The target was a bacterial carbon monoxide dehydrogenase.

Target sequence: MVRHLGHRQQGRQRLTVTTLSLNAVTFVRRDPDRVFRDLHDPRTLLNCVPGATLMRLTGPGSFEARISFGLGPFRSEYKGKGRIVASDPLTRTASLDISGDPSVNLATVRVHMTMAIAERSGGSEIDMSFDIAMSERTWLLANGWLDPIACDLLDRTTRRLKQQLEEAPVMPLPPAA

Starting minibinder sequence: EPDARAALGKLVLYALDASEGMNKKEKDKLFEELIKYFEKYVKKHNKSDSDVEAFKKDLEKLR

Predicted starting complex, target first:
């Protein structure tokens, strides 16, 4: 005897993770190989994220960071970890995994970021994609506010990235070997 | 200027995180401070009063 009209529907509540996807494109007046190299430095990356501070390097392309997040006097501190998980200097593409535990109410947030740097007249185009995974509980508790926050944070990060990459010193190359 | 919805959302997430472990009296005091701050923010940046009402509604869900 198999009667599962209601059982199959009830047993299929599997909404445990929600993903937010964002993209940003910016132009910088620096050559693409310099841009690609600089984006592998965790200090460059973290200086662009509002409220983020590098705590330590934890291995090749790996780091821990402290992130102060909020508005005006209402700020919280979180710890996060980041790691470069793919890098191809021939295509100038790279990927970074970031995770953090903001609070017991906001479960672990994971970010997968990809970047691609293309040569353009007068500099480089940086194309960045972000996939942000979080629990269904975080989505429900945030009540739809995550999209405006993520867009604002990405816009600010992109502006800082452009400024930092364009203001980086140009160091003389060593004499040719 | 930050978008009013992004600013509101930052305060909602702050309230969610900061209110962990607070009793009712402590939550009420915190939420009143956040509402006052956001009301000033809306006036300073010429944003809609409807955002303030949405904020109050979201804070009630956290009580």
């Amino acid at each position: 005897m198999v009667r599962h009209l209601g059982h199959r529907q009830q047993g299929r509540q599997r909404l445990t993770v929600t993903t937010l996807s964002l993209n940003a494109v910016t132009f910088v007046r620096r050559d693409p190989d310099r841009v690609f190299r600089d984006l592998h430095d965790p200090r460059t990356l973290l200086n662009c994220v509002p409220g983020a501070t590098l705590m330590r390097l934890t291995g090749p392309g790996s780091f821990e960071a402290r992130i102060s997040f909020g508005l005006g006097p209402f700020r919280s501190e979180y710890k996060g970890k980041g790691r470069i998980v793919a890098s191809d200097p021939l295509t100038r593409t790279a990927s970074l995994d970031i995770s953090g535990d903001p609070s017991v109410n906001l479960a672990t947030v994971r970010v997968h970021m990809t970047m691609a740097i293309a040569e353009r007249s007068g500099g480089s185009e940086i194309d960045m994609s972000f996939d942000i995974a979080m629990s269904e509980r975080t989505w429900l508790l945030a009540n739809g506010w995550l999209d405006p926050i993520a867009c604002d944070l990405l816009d600010r990060t992109t502006r800082r990235l452009k400024q930092q990459l364009e203001e980086a010193p140009v160091m003389p190359l060593p004499p040719a070997a | 200027e930050p978008d009013a919805r992004a600013a509101l959302g930052k305060l909602v997430l702050y309230a969610l995180d900061a209110s962990e472990g607070m009793n009712k009296k402590e939550k009420d005091k915190l939420f009143e401070e956040l509402i006052k701050y956001f009301e000033k923010y809306v006036k300073k940046h010429n944003k809609s009063d409807s955002d303030v009402e949405a904020f109050k509604k979201d804070l009630e869900k956290l009580r």

All structures and binding effects described here are model predictions, and experiments might show otherwise.

## Variant 1

The first variant had histidine in place of the binder's Arg5 and arginine in place of Leu11, both in helix 1. Arg5 had rested on target Trp145 and Pro148, and Leu11 on target Leu71 and Phe74. It ranked far worse than the parent sequence (the best design so far), and no reliable complex was predicted. A charge among hydrophobic side chains at position 11 was a plausible cause. As with every variant that brought no gain, the replacements were dropped.

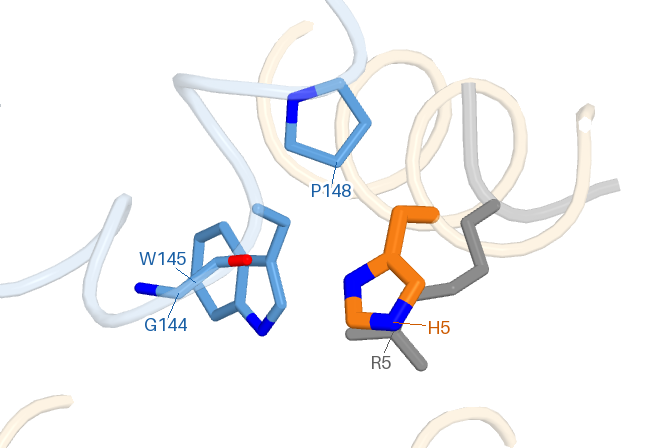
Histidine in place of Arg5 near target Trp145 and Pro148, with the old side chain gray, the new one orange and target residues blue. Here and below, any dashes link polar atoms that lie close in one sampled model; a bond that most other predictions lack is treated as absent in the text.

## Variant 2

Arginine was put in place of both Lys10 and Tyr14 in binder helix 1. Lys10 had lain against target Phe69, Gly70, Leu71 and Ile149, forming a salt bridge with Asp152 close to the like-charged Arg156. Tyr14 had touched target Phe74 and Arg75. Predicted binding was greatly reduced, and the binder's placement became uncertain. Both new arginines may have been repelled by the target's own.

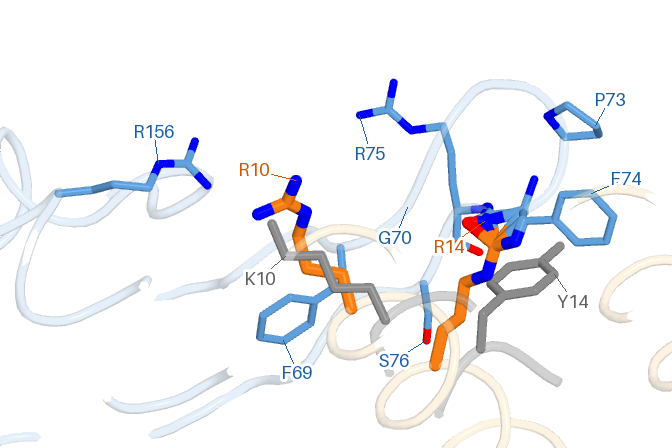
Arginine in place of Lys10 and Tyr14, with target Phe69, Phe74, Arg75 and Arg156.

## Variant 3

This variant carried glutamate in place of Pro2 and leucine in place of Arg5. Pro2, in the binder's N-terminal loop, had only grazed target Asp152 and Arg156, while Arg5 had met target Trp145 and Pro148. The result was a large predicted loss, without a dependable binding mode. Both variants lacking Arg5 had fared badly, suggesting that it mattered, although neither changed it alone.

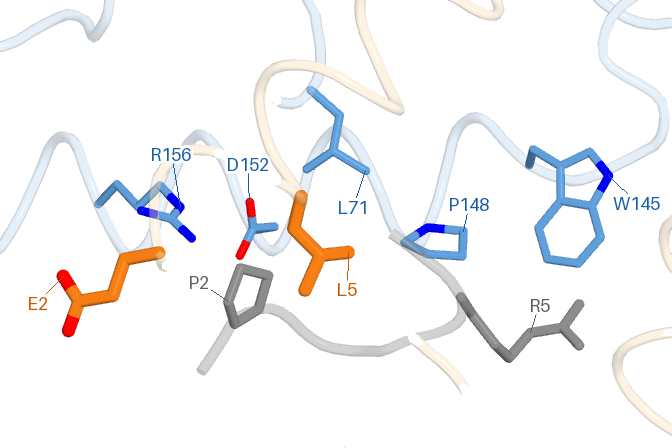
Leucine in place of Arg5 and glutamate in place of Pro2, overlaid on the parent's pose near target Trp145, Pro148 and Asp152.

## Variant 4

Alanine was tested in place of the binder's Pro2, with lysine in place of Ala6, which had touched target Pro148 and Asp152. Predicted binding was essentially unchanged. Ala2 made no lasting contact. Lys6 added packing on target Ile149 and a salt bridge to Asp152, but binder Lys10 lost its own bridge to that aspartate, so one ion pair probably just substituted for another.

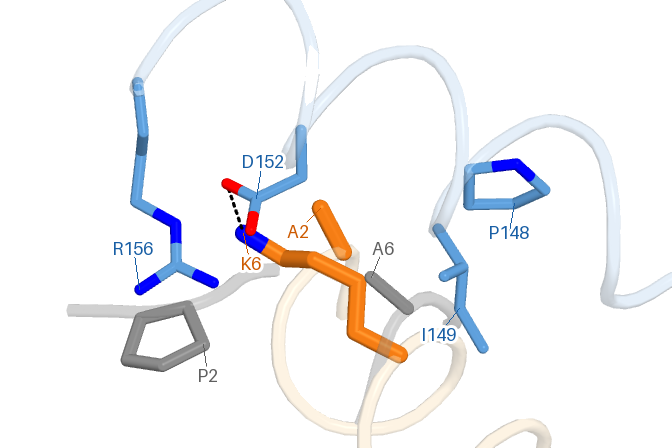
Lysine in place of Ala6 and alanine in place of Pro2, with target Pro148, Ile149 and Asp152.

## Variant 5

The binder received tyrosine in place of the peripheral Pro2 and glycine in place of Asp58. From helix 3, Asp58 had hydrogen-bonded to target Asn143 and Trp145 and leaned on the tryptophan. The variant ranked about level with the parent sequence. Neither new residue held a contact, though binder Lys61 reached target Asn143. The hydrogen bonds of Asp58 appeared dispensable.

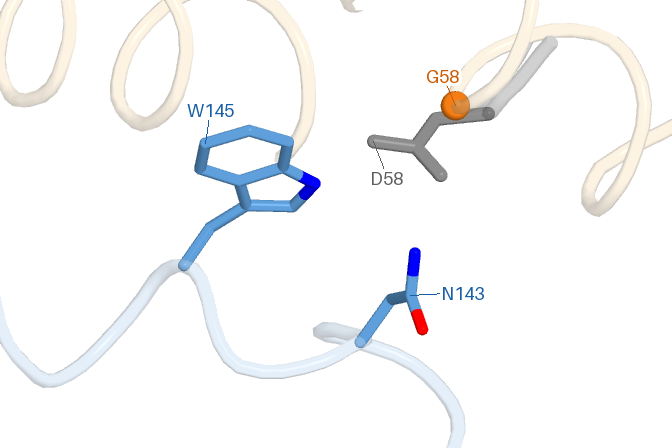
Glycine in place of Asp58, with target Asn143 and Trp145.

## Variant 6

Binder helix 1 was given isoleucine in place of Lys10 and glycine in place of Asp17. Lys10 had paired with target Asp152, and Asp17 had hydrogen-bonded to target Ser76 and Ser103. The variant came out far behind in the prediction and had no well-defined position on the target. Removing polar partners at both sites may have been responsible, and glycine also tends to destabilize helices.

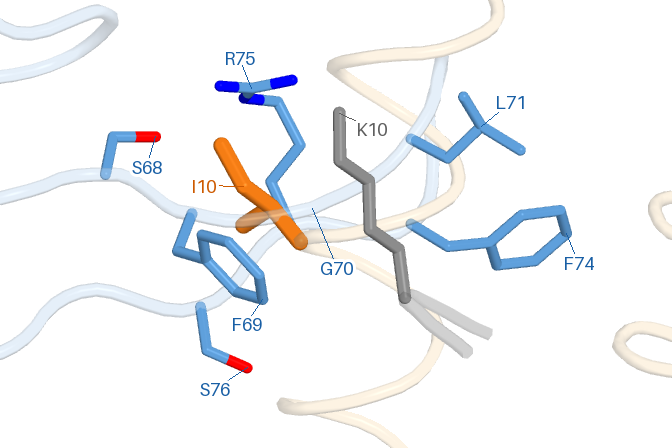
Isoleucine in place of Lys10, overlaid on the parent's pose near target Phe69, Gly70 and Leu71.

## Variant 7

Valine in place of the binder's Ala7 was combined with phenylalanine in place of Tyr14. Ala7 had touched target Leu71, and Tyr14 target Phe74 and Arg75. Predicted binding was much weaker. Both new residues kept those partners, but elsewhere binder Leu16, Asp17 and Tyr41 lost packing. The branched valine may have shifted the helix, or the tyrosine hydroxyl may have mattered; the contacts did not settle this.

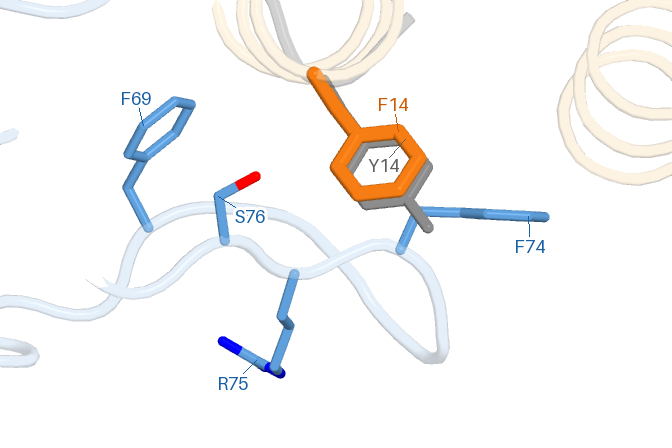
Phenylalanine in place of Tyr14, with target Phe69, Phe74 and Arg75.

## Variant 8

This variant had isoleucine in place of the binder's Leu8, which had packed on target Trp145, and tyrosine in place of Lys10, the salt-bridge partner of target Asp152. Predicted binding was improved, and it became the parent sequence. Ile8 stayed on Trp145. Tyr10 covered target Phe69, Gly70 and Ile149 and hydrogen-bonded to Asp152, while binder Pro2 gained contact with target Leu71. Tyrosine plausibly suited this mixed surface by offering a ring and a polar tip without a positive charge near target Arg156, although Ile8 may have contributed.

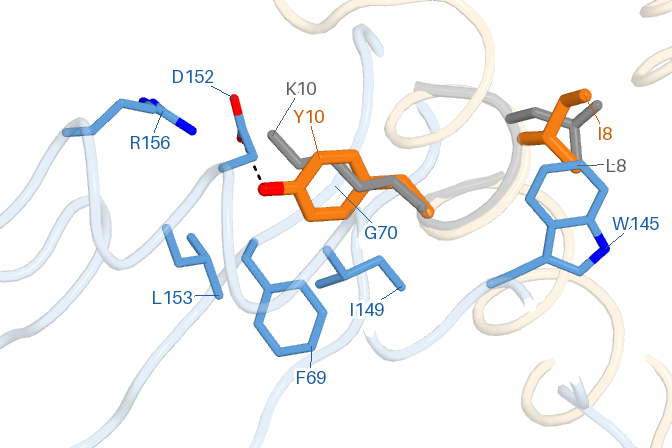
Tyrosine in place of Lys10 and isoleucine in place of Leu8, with target Phe69, Trp145, Ile149 and Asp152.

## Variant 9

In binder helix 2, phenylalanine was put in place of both Tyr37 and Tyr41. Tyr37 had contacted target Leu71, Pro73 and Phe74, and Tyr41 only Leu71. The prediction showed no appreciable change. Both rings kept the same partners, suggesting that this hydrophobic patch had little use for the hydroxyls.

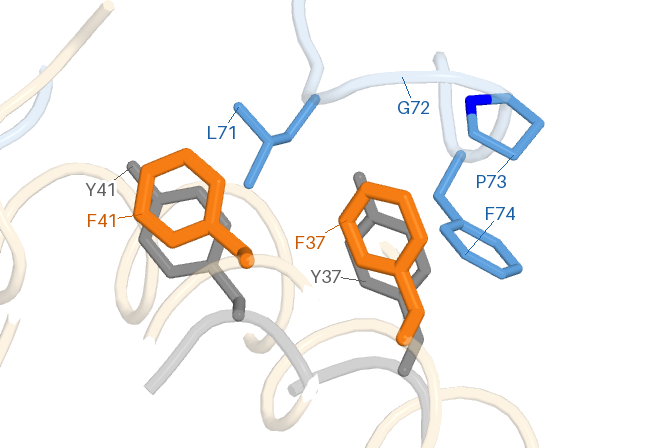
Phenylalanine in place of Tyr37 and Tyr41, with target Leu71, Pro73 and Phe74.

## Variant 10

Leucine in place of the binder's Tyr10 was paired with phenylalanine in place of Leu16. Tyr10 had spanned target Phe69, Ile149 and Asp152, and Leu16 had sat against target Leu106 and Leu141. The variant ranked far worse, yielding no trustworthy complex. Leucine could not hydrogen-bond to Asp152, and the larger residue at position 16 may have crowded its neighbors.

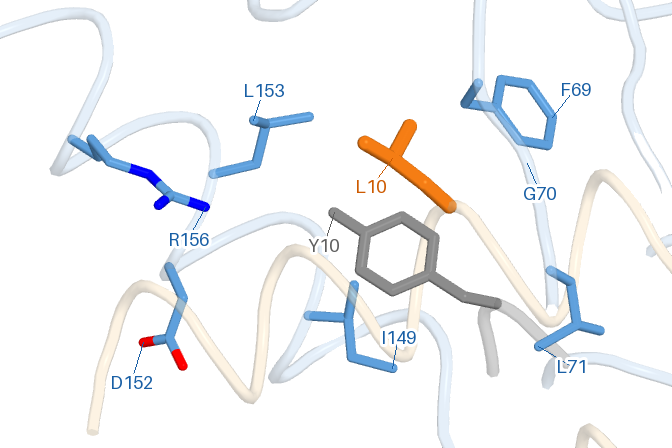
Leucine in place of Tyr10, with target Phe69, Ile149 and Asp152.

## Variant 11

The replacements were lysine in place of the binder's Ala7, next to target Leu71, and valine in place of Ile8, next to target Trp145. Predicted binding was reduced. Both contacts persisted, but binder Pro2 left Leu71. Taken with the earlier valine at position 7, this hinted that larger side chains fit poorly there, although neither was tested alone.

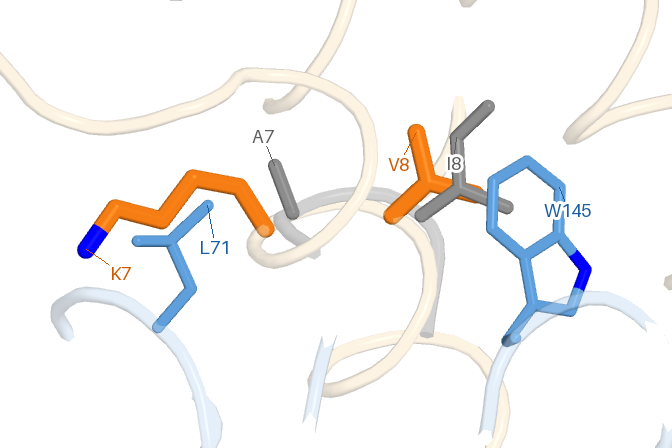
Lysine in place of Ala7 and valine in place of Ile8, with target Leu71 and Trp145.

## Variant 12

Valine was introduced in place of both Tyr10 and Asp17 of the binder. Tyr10 had hydrogen-bonded to target Asp152, whereas Asp17 now only brushed the target loop from Ser103 to Leu106. A large predicted loss followed, with the docking unresolved. Again an aliphatic residue at position 10 left Asp152 without its partner, and two valines may also have weakened the helix.

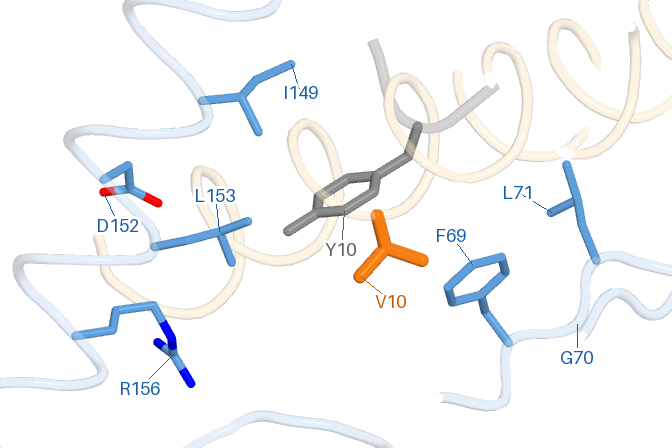
Valine in place of Tyr10, with target Phe69, Ile149 and Asp152.

## Variant 13

This binder had phenylalanine in place of Leu11, which had lain on target Leu71 and Phe74, and tryptophan in place of Asp58, a hydrogen-bond partner of target Trp145. It came out behind in the prediction. Phe11 kept both partners, and Trp58 packed on Trp145 and hydrogen-bonded to the backbone of target Leu141. Binder Tyr37 lost contact with Leu71, however, perhaps displaced by the bulkier Phe11.

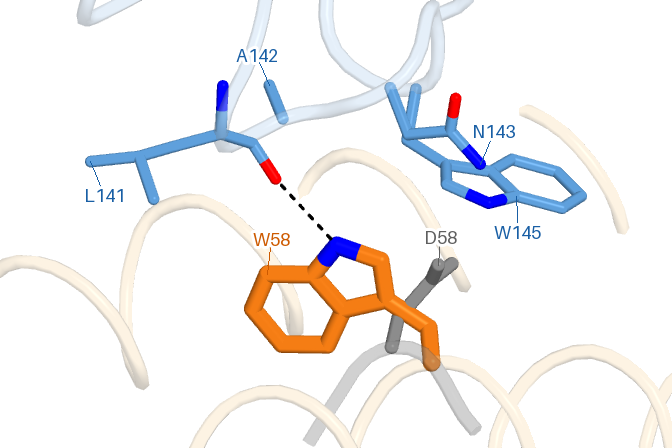
Tryptophan in place of Asp58, with target Leu141, Asn143 and Trp145.

## Variant 14

Two binder residues touching target Trp145 were changed, with leucine in place of Val12 and threonine in place of Asp58. Predicted binding stayed about the same. Both new side chains packed on the tryptophan, and the hydrogen bond from position 58 disappeared, again suggesting that it contributed little.

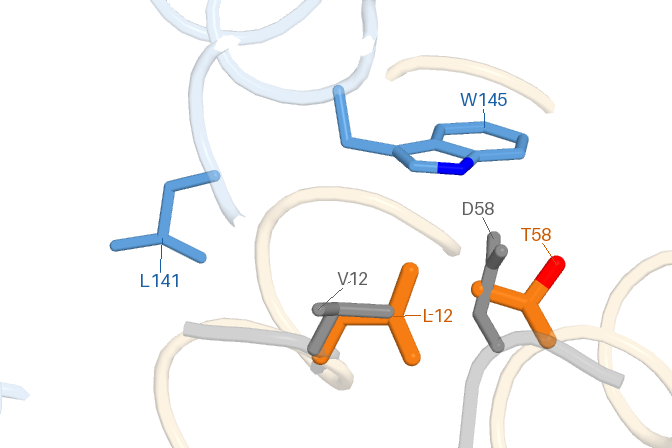
Threonine in place of Asp58 and leucine in place of Val12, with target Leu141 and Trp145.

## Variant 15

Tyrosine was tested in place of both Pro2 and Leu34 of the binder. Pro2 had touched target Leu71, and Leu34, in helix 2, target Phe74. Predicted binding was far weaker. Both contacts remained and Tyr2 also reached target Arg156, but binder Tyr10 no longer packed on target Asp152. Since Tyr2 had been tolerated earlier, bulk at position 34 was the likelier cause, though the parent sequence had since changed.

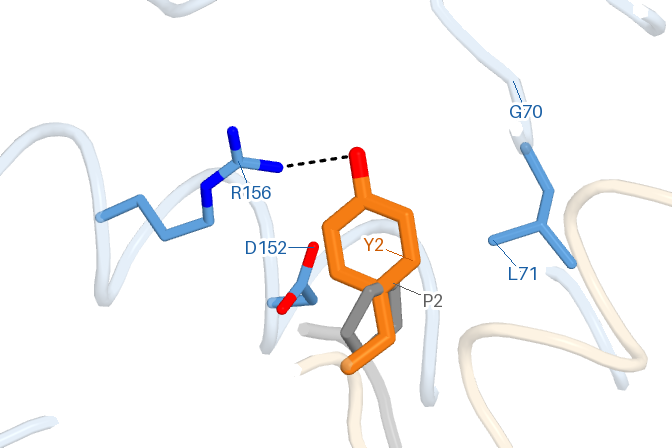
Tyrosine in place of Pro2, with target Leu71, Asp152 and Arg156.

## Variant 16

The binder carried alanine in place of Leu34, beside target Phe74, and histidine in place of Ala54, a helix 3 residue with no regular target contact. The variant ranked worse. Ala34 still touched Phe74, His54 met target Trp145, and binder Glu20 formed a salt bridge with target Arg137. These additions may not have offset the smaller hydrophobic surface at position 34.

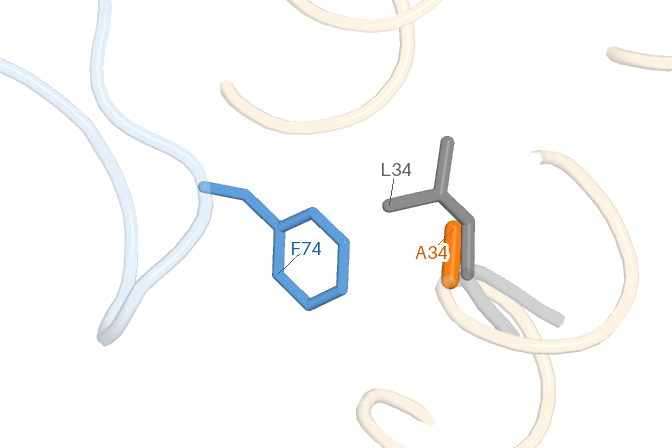
Alanine in place of Leu34, with target Phe74.

## Variant 17

Serine in place of the binder's Gly9 accompanied histidine in place of Tyr41. Gly9 had scarcely reached target Trp145 and Ile149, while Tyr41 had rested on target Leu71. There was neither a clear predicted gain nor a loss. Ser9 packed on target Trp145, Pro148 and Ile149, but His41 left Leu71, and binder Arg5 and Ile8 also lost contacts. The effects may have canceled.

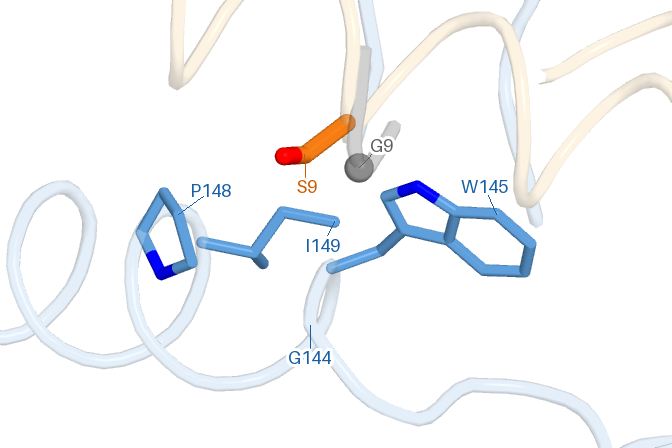
Serine in place of Gly9, with target Trp145, Pro148 and Ile149.

## Variant 18

Binder helix 1 received alanine in place of Gly9 and glutamate in place of Asp17. Both old residues had made marginal contact, Gly9 with target Trp145 and Ile149, and Asp17 with the target's Ser103 loop. The variant came out ahead in the prediction and became the parent sequence. Ala9 fitted against target Trp145, Pro148 and Ile149, while binder Arg5 and Ile8 left Trp145. The longer Glu17 hydrogen-bonded to target Ser103 and Asn105. Both replacements probably closed gaps and favored the helix, but their contributions could not be separated.

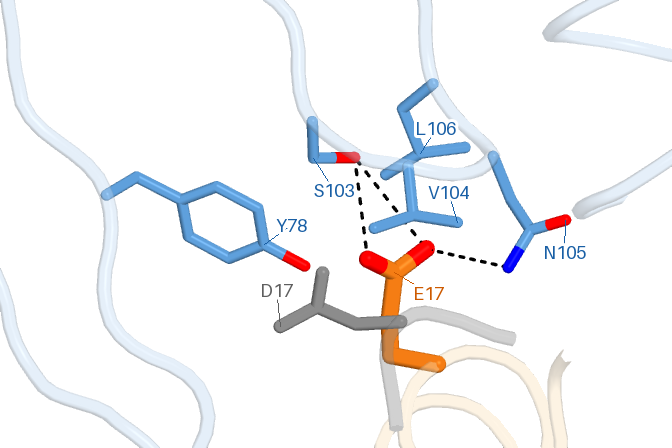
Glutamate in place of Asp17, with target Ser103, Val104 and Asn105.

## Variant 19

Alanine was put in place of the binder's Val12, which had touched target Trp145, and tryptophan in place of Tyr41, which had touched target Leu71. Predicted binding was stronger, and both replacements were kept. The partners were the same, so the contacts did not explain the gain. The broader ring may have covered Leu71 better, or alanine may have stabilized helix 1.

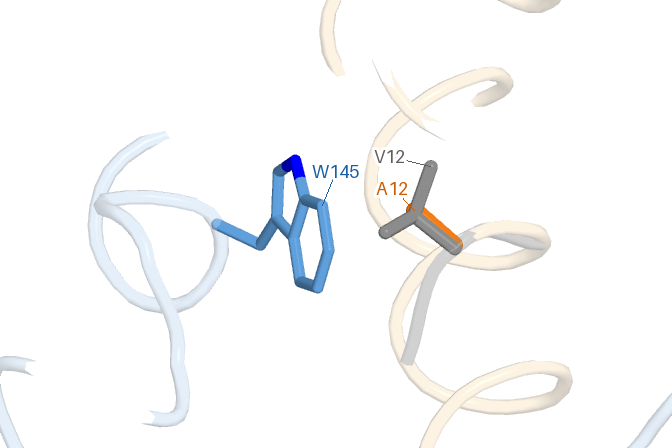
Alanine in place of Val12, with target Trp145.

## Final design

Variant 19 was the best overall, ranking far better than the starting binder with a confidently predicted interface. It retained the replacements Ile8, Ala9, Tyr10, Ala12, Glu17 and Trp41.

Final sequence: EPDARAAIAYLALYALEASEGMNKKEKDKLFEELIKYFEKWVKKHNKSDSDVEAFKKDLEKLR

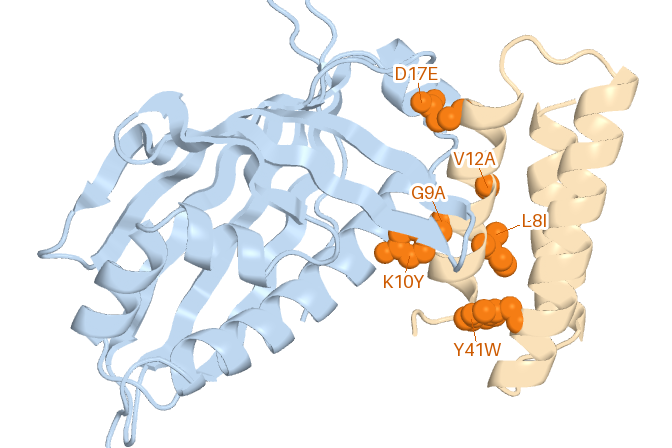
The whole final complex, with the target pale blue, the binder pale orange and side chains differing from the start as orange spheres.

## What the predictions favored

The predictions favored a binder whose first helix lay between the target's Phe69–Phe74 segment and its Trp145–Asp152 helix. Because replacements came in pairs, individual preferences remained inferences. Binder position 10 did best with tyrosine, combining hydrophobic packing with a hydrogen bond to target Asp152. Alanine suited positions 9 and 12 against target Trp145, and glutamate at 17 reached target Ser103 and Asn105. Target Leu71 and Phe74 were best covered by the binder's small Ala7, medium-sized Leu11 and Leu34, Tyr14, and aromatic rings at 37 and 41. Binder position 58 tolerated glycine or threonine.

The changes to avoid, on these predictions, were aliphatic residues or arginine at binder position 10, arginine at 11 or 14, phenylalanine at 11, 14 or 16, larger residues at 7, much larger or smaller ones at 34, and removal of Arg5.